Mutations in a minibinder against DprA

The target was the DNA-protecting protein DprA from Desulfobacteraceae.

Target sequence: MVPCPDTYLPWFLLTELPGLSPRVIKNLIQHFKTPEAILTASKTQLLSVPDISSRSIKSLLGHKGFESSAEKRLIQAQESGYRVVVLTEPEYPALLKEIPDPPALLFYDGTFDINAPCISIVGSRNATRYGIDTAYYLAQRLTAFGFTIVSGMALGIDTAAHKGALENKTGQTLAVLGSGLDHIYPRHNRPLYCRIRKQGAVISEFFPDTAPLPGNFPRRNRIIAGLSCGTVVVEAAQKSGSLITARLAGEYNREVFAVPGSIKSSKSRGTHHLIKQGAHLIENEMDIIDELSQFVHAAYETPSFEPTKNKPTMDKIQTMVYKHLDLYPEHIDHITASSGLTSAQVSAALLDLELSGLIVRHPGNKFSILEE

Starting binder sequence: MMSDEDFARLLDRYEERKRRVGDNIDLRSYTQLRVFYSVFANFIDGIEDPALRERAERAIASVAEMIEAYLRR

The predicted pose of the binder on its target:
């Protein structure tokens, strides 16, 4: 077990190059097999890679300009003490490797059995007692069958799922963060982080010092979906980030499970929508086990629900305000103070962002980003 | 706890799959085989019928070989 060997430097270089998304890096690795071969490829060889852009080729040919930055990142990773796994290593999660845009690097704090099947449990950050009890129960029961429970360590359903998995002494759980591992988010979950790393791992695609930026949480959801053979949605409002995770799971040809609730509960609208789209209605862990053990291909129907259909452009002021918002409601006074803008600028930007569908107004002049 | 009837049902499904598609394996089959292996590995000592346990042991060995072959590809 080597946390981060010097031989990973070419991987760090690939991640430092502008224009190289995880999808592009995967395609390059499929074609060239090693990052060393990618970095020494000629322009002609790079042009033969499917869907490669001229920007990506230019970046690769100019990679020497990024070697100093990549070396600094490698040293920072080595000094962090976190484990690092790269896309081509046997220790990289097999199901995650198969999504269209797997992270080229993963940072780990903790250890887990890479061979155990994973199942994700996701849902509302503001869950009912029913949702919390259900997520806890399902997580605990599934660990008895050897499943690793995957979630995002958010408040609500995520927290309940992690705690349920940890209740079984032989169970394990993985938390996937939308920040670097140095940034425990939400801060309230620091005790949970410490428990998870002792009975599982906390995982991130982001360098350790990466702040919990709002745009990183939708990106993280692909890892939650991609690690797992199935995703369970316990409670979700109609515009919930957990529905994005479910859609991704369907796109990855993984099972999608949904817990039913009262037709009078807004927290059940998202799960009922998934069921109408073909997700499996489940009442207990055996419903999940039974579906995962069918061996017969069931036709997947990807949920047609798209959480965000807006293609908004944001001006400079709107961008600045958006950067100071959080997944959890923040008072307008805090947003104004942290952004350094006038209250008039902040109020106008918040209204515009709300009308564009990018944020949600809450009681008490509080605002949060929408989960994508 | 799973009953012998539950184990037999899961074994019947595996054996039907093997008859239908043999040792061919893709990502979806791989995940289903991993689930099968995990369930049986955790509960096989609870199978009461000796003949059923022997079926399970053979199935687990066969699944392990298919999983290893998939990972080598």
């Amino acid at each position: 077990m080597v946390p981060c060997p010097d031989t990973y430097l070419p991987w760090f270089l690939l991640t430092e190059l502008p224009g190289l998304s995880p999808r592009v890096i995967k395609n390059l690795i499929q074609h060239f097999k090693t990052p060393e071969a990618i970095l020494t490829a000629s322009k002609t060889q790079l042009l033969s890679v499917p869907d490669i852009s001229s920007r990506s080729i230019k970046s690769l040919l100019g990679h020497k300009g990024f070697e100093s930055s990549a070396e600094k990142r490698l040293i920072q990773a080595q000094e962090s003490g976190y484990r690092v796994v790269v896309l081509t290593e046997p220790e990289y999660p097999a199901l995650l490797k198969e999504i269209p845009d797997p992270p080229a690097l993963l940072f780990y704090d903790g250890t887990f059995d890479i061979n155990a099947p994973c199942i994700s449990i996701v849902g509302s950050r503001n869950a009912t007692r029913y949702g919390i009890d259900t997520a806890y129960y399902l997580a605990q029961r599934l660990t008895a069958f050897g499943f690793t429970i995957v979630s995002g360590m958010a408040l609500g359903i995520d927290t309940a799922a992690h705690k349920g998995a940890l209740e079984n002494k032989t169970g394990q759980t993985l938390a996937v963060l939308g920040s670097g591992l140095d940034h425990i988010y939400p801060r309230h979950n620091r005790p949970l982080y410490c428990r998870i790393r002792k009975q599982g791992a906390v995982i991130s695609e982001f360098f350790p010092d990466t702040a919990p930026l709002p745009g990183n949480f939708p990106r993280r959801n692909r890892i939650i979906a991609g690690l797992s053979c199935g995703t369970v949605v316990v409670e979700a409002a109609q515009k919930s980030g957990s529905l994005i995770t479910a859609r991704l799971a369907g796109e990855y040809n993984r099972e999608v499970f949904a817990v039913p609730g009262s037709i009078k509960s807004s927290k059940s609208r998202g799960t009922h929508h998934l069921i109408k789209q073909g997700a499996h209605l489940i009442e207990n862990e055996m419903d999940i086990i039974d579906e995962l053990s069918q061996f017969v291909h069931a036709a997947y129907e990807t949920p047609s629900f798209e959480p965000t259909k807006n293609k908004p452009t944001m001006d400079k002021i709107q961008t600045m305000v958006y950067k100071h918002l959080d997944l959890y409601p923040e008072h307008i006074d805090h947003i104004t103070a942290s952004s350094g803008l006038t209250s008039a600028q902040v109020s106008a930007a918040l209204l515009d962002l709300e009308l564009s569908g990018l944020i949600v107004r809450h009681p008490g002049n509080k605002f949060s980003i929408l989960e994508e | 706890m799973m009953s012998d009837e539950d184990f037999a049902r899961l074994l019947d499904r595996y054996e039907e799959r093997k008859r239908r598609v043999g040792d061919n394996i893709d990502l979806r089959s791989y995940t289903q085989l991993r689930v099968f292996y995990s369930v049986f590995a955790n509960f096989i000592d609870g199978i009461e019928d000796p003949a059923l346990r022997e079926r399970a042991e053979r199935a687990i060995a066969s699944v392990a070989e298919m999983i290893e072959a998939y990972l080598r590809r």

All structures and effects on binding described here were computed, not measured.

1. The first round combined L10S in the binder's first helix with Q32Y in its second. Leu10 had only grazed the target's Ser293, while Gln32 had rested against the target's Phe295. Predicted binding was far weaker, and the starting design remained the incumbent. The variant could not be placed reliably on the target. Serine may have weakened the binder's hydrophobic packing, or tyrosine may have crowded the interface, but their effects could not be separated.

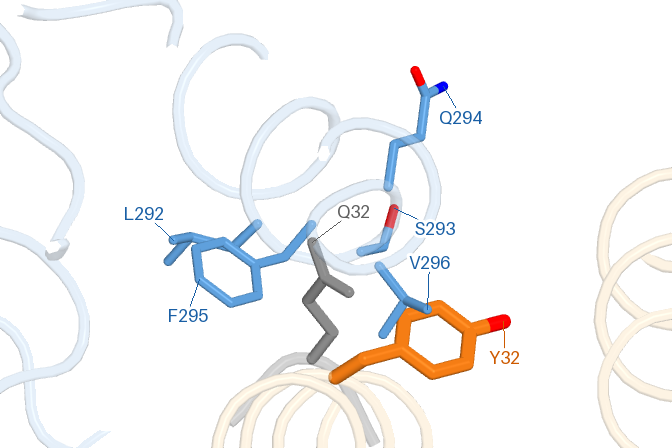
The Q32Y site, with the old side chain in gray, the new one in orange and target residues Leu292 to Val296 in blue. Each close-up shows one of several predicted models, with close polar atoms joined by dashes; only those that persist from model to model count as bonds in the text.

2. Next came L10I with Y30F. Leu10 had lain at the edge of the target's Ser293, and Tyr30, in the second helix, had leaned on the target's Ala94 and Leu95. The pair came out behind in the prediction and was dropped. With no dependable model of the complex, the cause was unclear. Both mutations were conservative, though one added branching near the helix backbone and the other removed a hydroxyl.

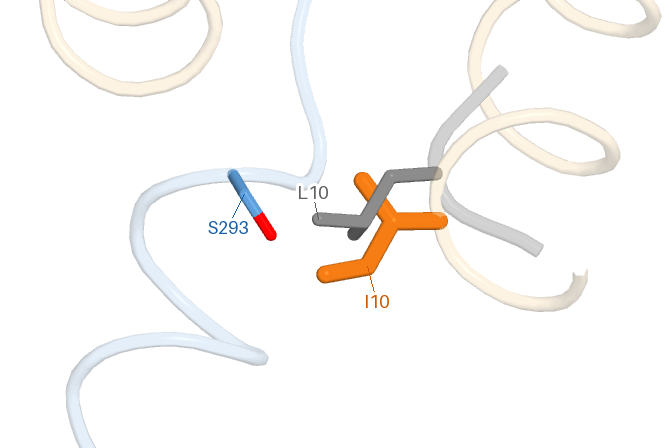
The L10I mutation beside the target's Ser293.

3. N42F put an aromatic ring in place of a second-helix asparagine that had lightly brushed the target's Ala144, Phe145 and Gly146. Predicted affinity fell, so Asn42 stayed. The variant's position on the target was uncertain, but one plausible reading is that the ring needed more room than this spot offered.

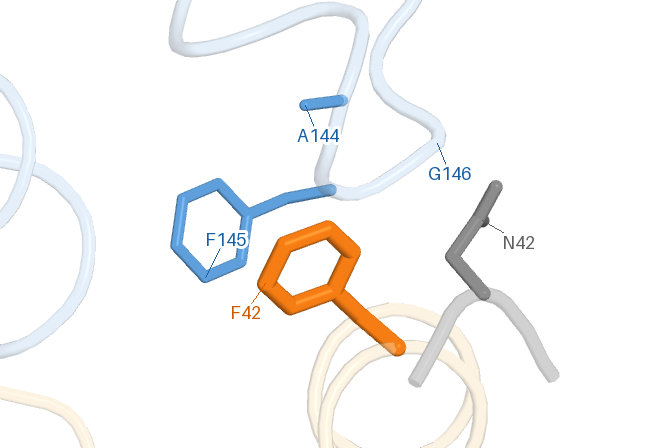
N42F with the target's Ala144, Phe145 and Gly146.

4. D26V changed a binder loop residue, just ahead of the second helix, that had made no consistent contact with the target. It was predicted to destabilize the complex severely and was discarded. No trustworthy binding arrangement emerged, and contacts did not explain the loss. Aspartate often caps the start of a helix or supports a tight turn, so valine may have disturbed the binder's own shape.

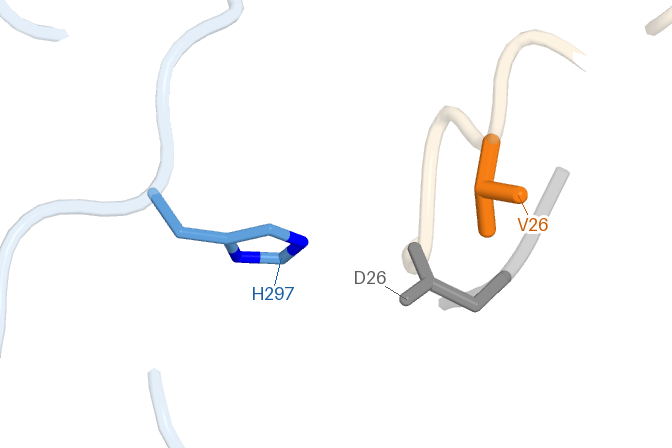
D26V near the target's His297, with the variant superimposed on the incumbent's pose.

5. D26N replaced the same loop aspartate, which had no regular partner on the target, with its amide counterpart. Predicted binding was essentially unchanged, and the incumbent stood. Asn26 likewise formed no lasting contact. Read alongside the valine result, this suggested that a small polar side chain suited to the loop mattered more than the negative charge.

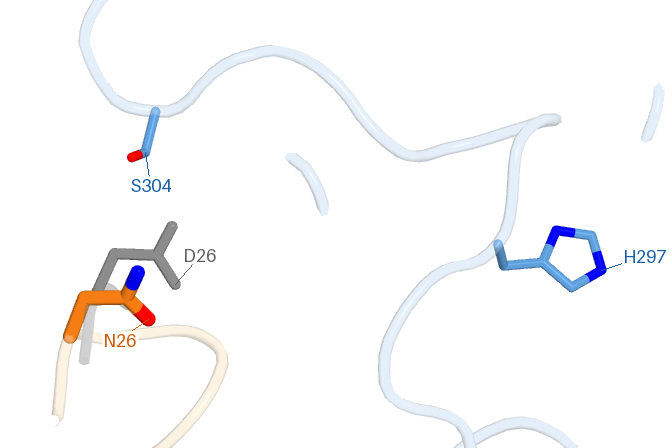
D26N with the target's His297 and Ser304.

6. F43A cut a second-helix ring back to a methyl group. Phe43 had lain against the target's Ala144 and Phe145. The predicted effect was strongly positive, and the variant became the incumbent. Ala43 still touched Phe145, while the binder's Val39 gained the target's Phe147 and Ile289, and its Met2 reached the target's Met286. The bulky ring had probably propped the surfaces apart, so that removing it let neighboring residues settle closer.

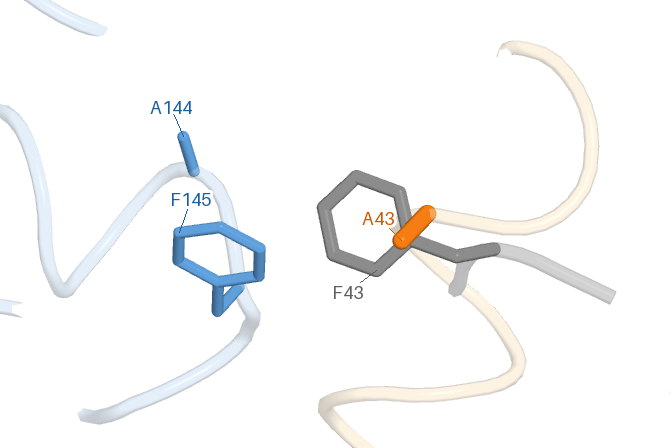
F43A facing the target's Ala144 and Phe145.

7. R34P altered a second-helix arginine that had packed against the target's Asn115 and hydrogen-bonded to it, including to its backbone. Predicted affinity fell sharply, and Arg34 was retained. Pro34 touched the target's Pro117 instead, and packing shifted along the helix, with the binder's Ala43 losing the target's Phe145. Proline has no hydrogen-bond donor and tends to kink helices, so it likely cost both a polar anchor and the shape of the binding surface.

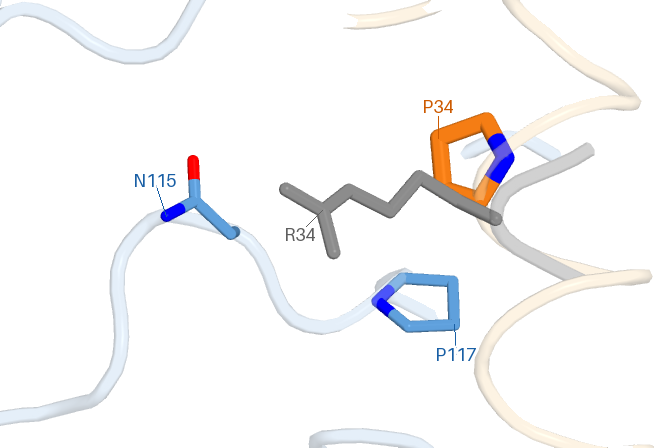
R34P alongside the target's Asn115 and Pro117.

8. This round paired R20N in the first helix with R28M in the second. Arg20 had had no persistent target contact, and in the incumbent Arg28 had only skimmed the target's Asn253, Val296 and Tyr300. The variant came out ahead in the prediction, and both mutations were carried forward. Asn20 stayed unengaged, whereas Met28 settled on the target's Phe295. Elsewhere, the binder's Arg13 also reached that ring, and its Leu27 lost the target's Leu95 and Glu98. A flexible, nonpolar methionine plausibly suited an aromatic neighbor, but this round alone could not assign the credit.

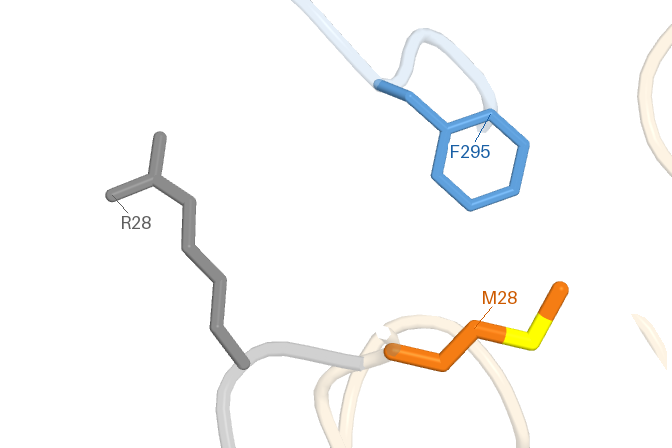
R28M by the target's Phe295, with the previous binder superimposed on the new pose.

9. M1T and R13L were tried together. The binder's Met1 had made only glancing contact with the target's Arg141. Arg13, in the first helix, had formed a salt bridge with the target's Asp290, hydrogen-bonded to its backbone and to Ser293, and lain along Ser293, Gln294 and Phe295. The predicted effect was negative, and neither mutation was kept. Thr1 remained marginal, while Leu13 touched only Gln294, and the binder's Gln32 lost its hydrogen bond to that residue's backbone. The missing polar network was the likelier cause, although the pairing left this unproven.

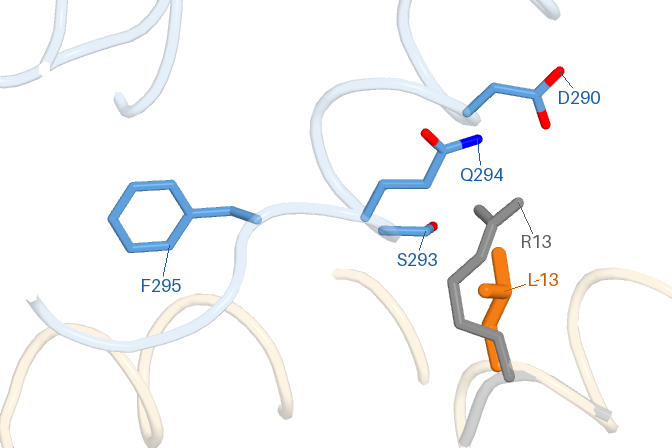
R13L among the target's Asp290, Ser293, Gln294 and Phe295.

10. N20R restored arginine at a binder position where asparagine had not steadily engaged the target. The prediction came out about level, so Asn20 remained. Arg20 just brushed the target's Phe295. Since reversing R20N made little difference, R28M probably accounted for the gain in round 8. However, Met28 lost its Phe295 contact here without an evident penalty, so removing Arg28 may have mattered as much as any packing by methionine.

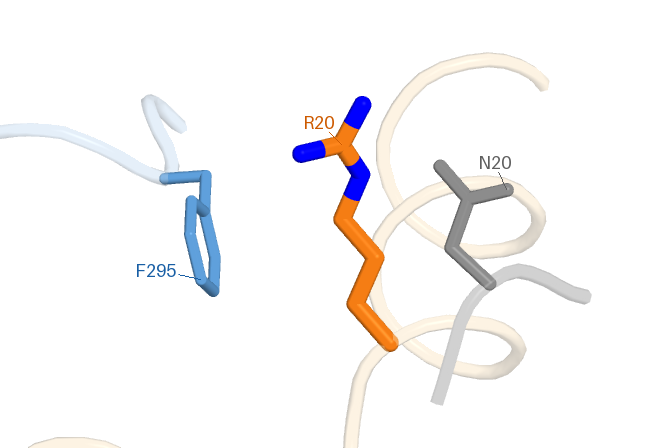
N20R next to the target's Phe295.

11. R13S, made on its own, shortened the binder arginine that had bridged to the target's Asp290 and stretched across Ser293 to Phe295. Predicted binding was weaker, and the incumbent held. Ser13 managed a hydrogen bond to the backbone of Ser293, but the salt bridge and packing were gone. Together with the leucine variant, this suggested that the position needed arginine's reach and positive charge, which neither a nonpolar nor a small polar side chain supplied.

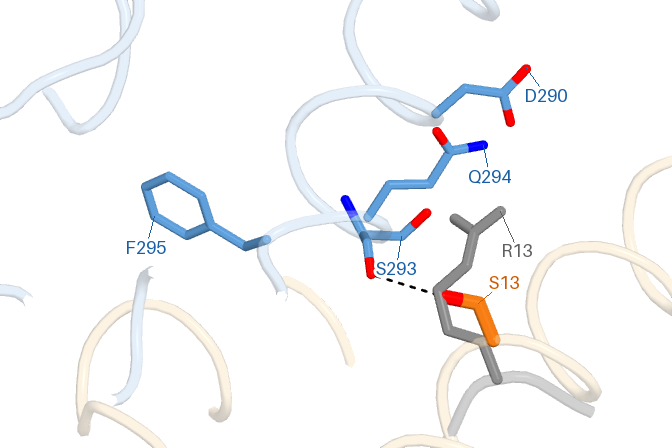
R13S with the target's Asp290 and Ser293 to Phe295.

12. N42W introduced tryptophan where the binder's asparagine had, by this stage, been resting on the target's Phe145. The variant came out far behind in the prediction and was set aside. Its placement was too uncertain for contacts to be read. Phenylalanine had also done poorly here, albeit in an earlier background, so limited space was a reasonable explanation for both results.

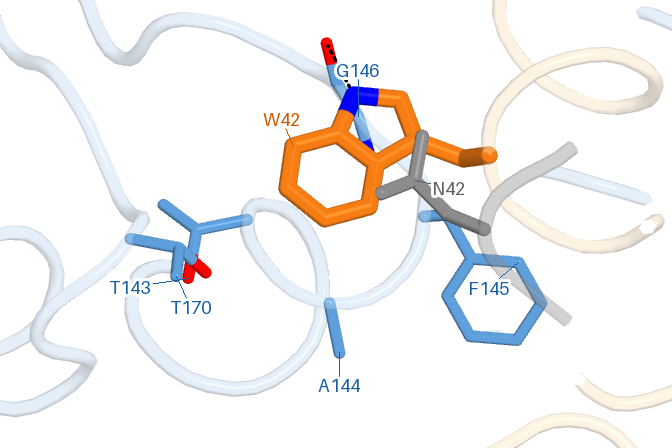
N42W near the target's Thr143 to Gly146 and Thr170.

13. V39D put a carboxylate in the second helix, where valine had nestled among the target's Phe145, Phe147 and Ile289. Predicted affinity fell steeply, and Val39 was kept. No reliable complex was obtained. Burying a charge among nonpolar side chains means stripping away its water without supplying a partner, which was the likely problem.

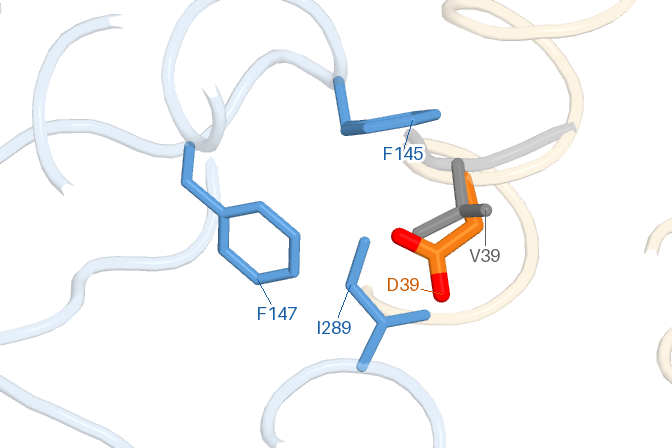
V39D among the target's Phe145, Phe147 and Ile289, with the variant superimposed on the incumbent's pose.

14. E65D shortened an acidic side chain in the binder's third helix that had had no sustained contact with the target. The predicted effect was neutral, and the mutation was not adopted. Asp65 also stayed clear of the interface, which presumably explained why this small, charge-preserving change mattered so little.

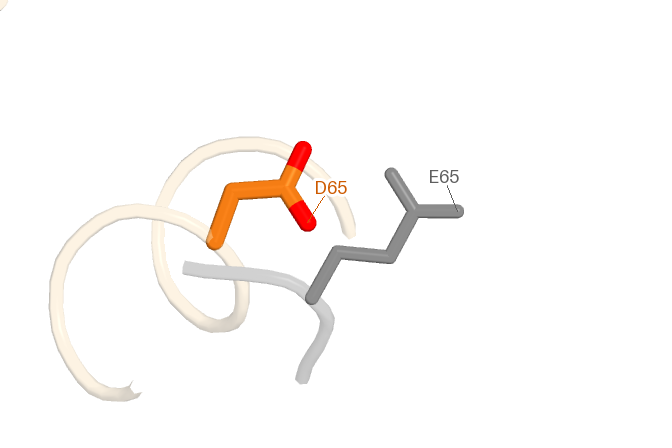
The E65D site, with no target residue near enough to be shown.

15. R17L exchanged a first-helix arginine, which had leaned against the target's Phe295, for leucine. It was predicted to stabilize the complex and became part of the incumbent. Leu17 kept that contact, and the binder's Asn20 joined it on the ring as Arg13 and Met28 lost touch with it. The binder's Leu10 also gained the target's Ile289, and its Leu27 regained Leu95. Leucine probably covered the aromatic surface without the cost of partly burying a charge.

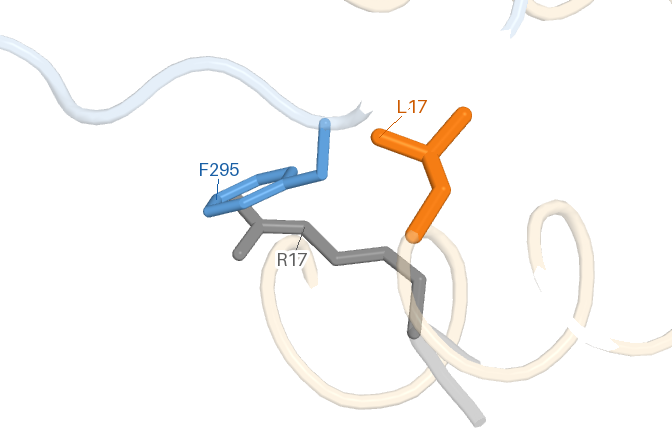
R17L against the target's Phe295.

16. N20R was tried again, this time with L71K in the third helix. Asn20 had been lying against the target's Phe295, while Leu71 had had no regular target partner. Predicted affinity hardly moved, and the incumbent was retained. Arg20 kept the Phe295 contact, Lys71 hydrogen-bonded to the target's Asn115, and the binder's Arg34 gained bonds to the target backbone at Ile114 and Ala116. These additions may simply have replaced comparable hydrogen bonds to water.

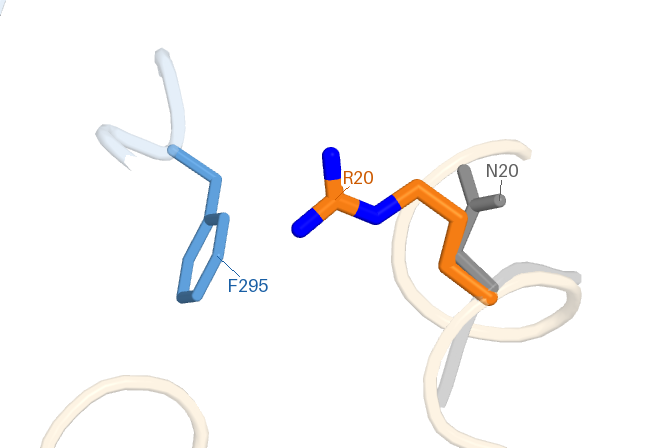
N20R in the double mutant, shown with the target's Phe295.

The best design overall came from round 15 and carried R17L, R20N, R28M and F43A. Its predicted binding was far stronger than the starting design's, and its interface was modelled with confidence.

Final binder sequence: MMSDEDFARLLDRYEELKRNVGDNIDLMSYTQLRVFYSVFANAIDGIEDPALRERAERAIASVAEMIEAYLRR

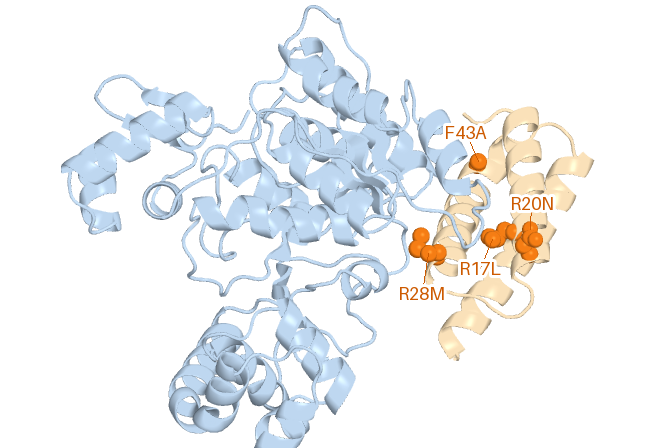
The whole final complex, with the target in pale blue, the binder in pale orange and the side chains that differ from the start as orange spheres.

The predictions favored a close fit of modest side chains around the target's Phe145, Phe147 and Ile289. The binder's Val35 and Val39 supplied nonpolar packing there, position 43 did much better with alanine than phenylalanine, and position 42 preferred asparagine to either aromatic tried. Near the target's Phe295, leucine was favored over arginine at binder position 17, as methionine probably was at 28. The binder's Leu27 covered a further patch at the target's Ala94, Leu95 and Glu98.

The favored polar anchors were the binder's long, positive Arg13, paired with the target's Asp290, and its Arg34, hydrogen-bonded to the target's Asn115. The binder's Gln32 and Ser38 also bonded to the target backbone in the final model, though neither was tested alone. Binder position 26 accepted aspartate or asparagine, and positions 20, 65 and 71 tolerated the changes tried. The things to avoid in the binder, according to the predictions, were aromatic bulk at 42 and 43, a negative charge at 39, proline at 34, valine at 26 and loss of the salt bridge from 13.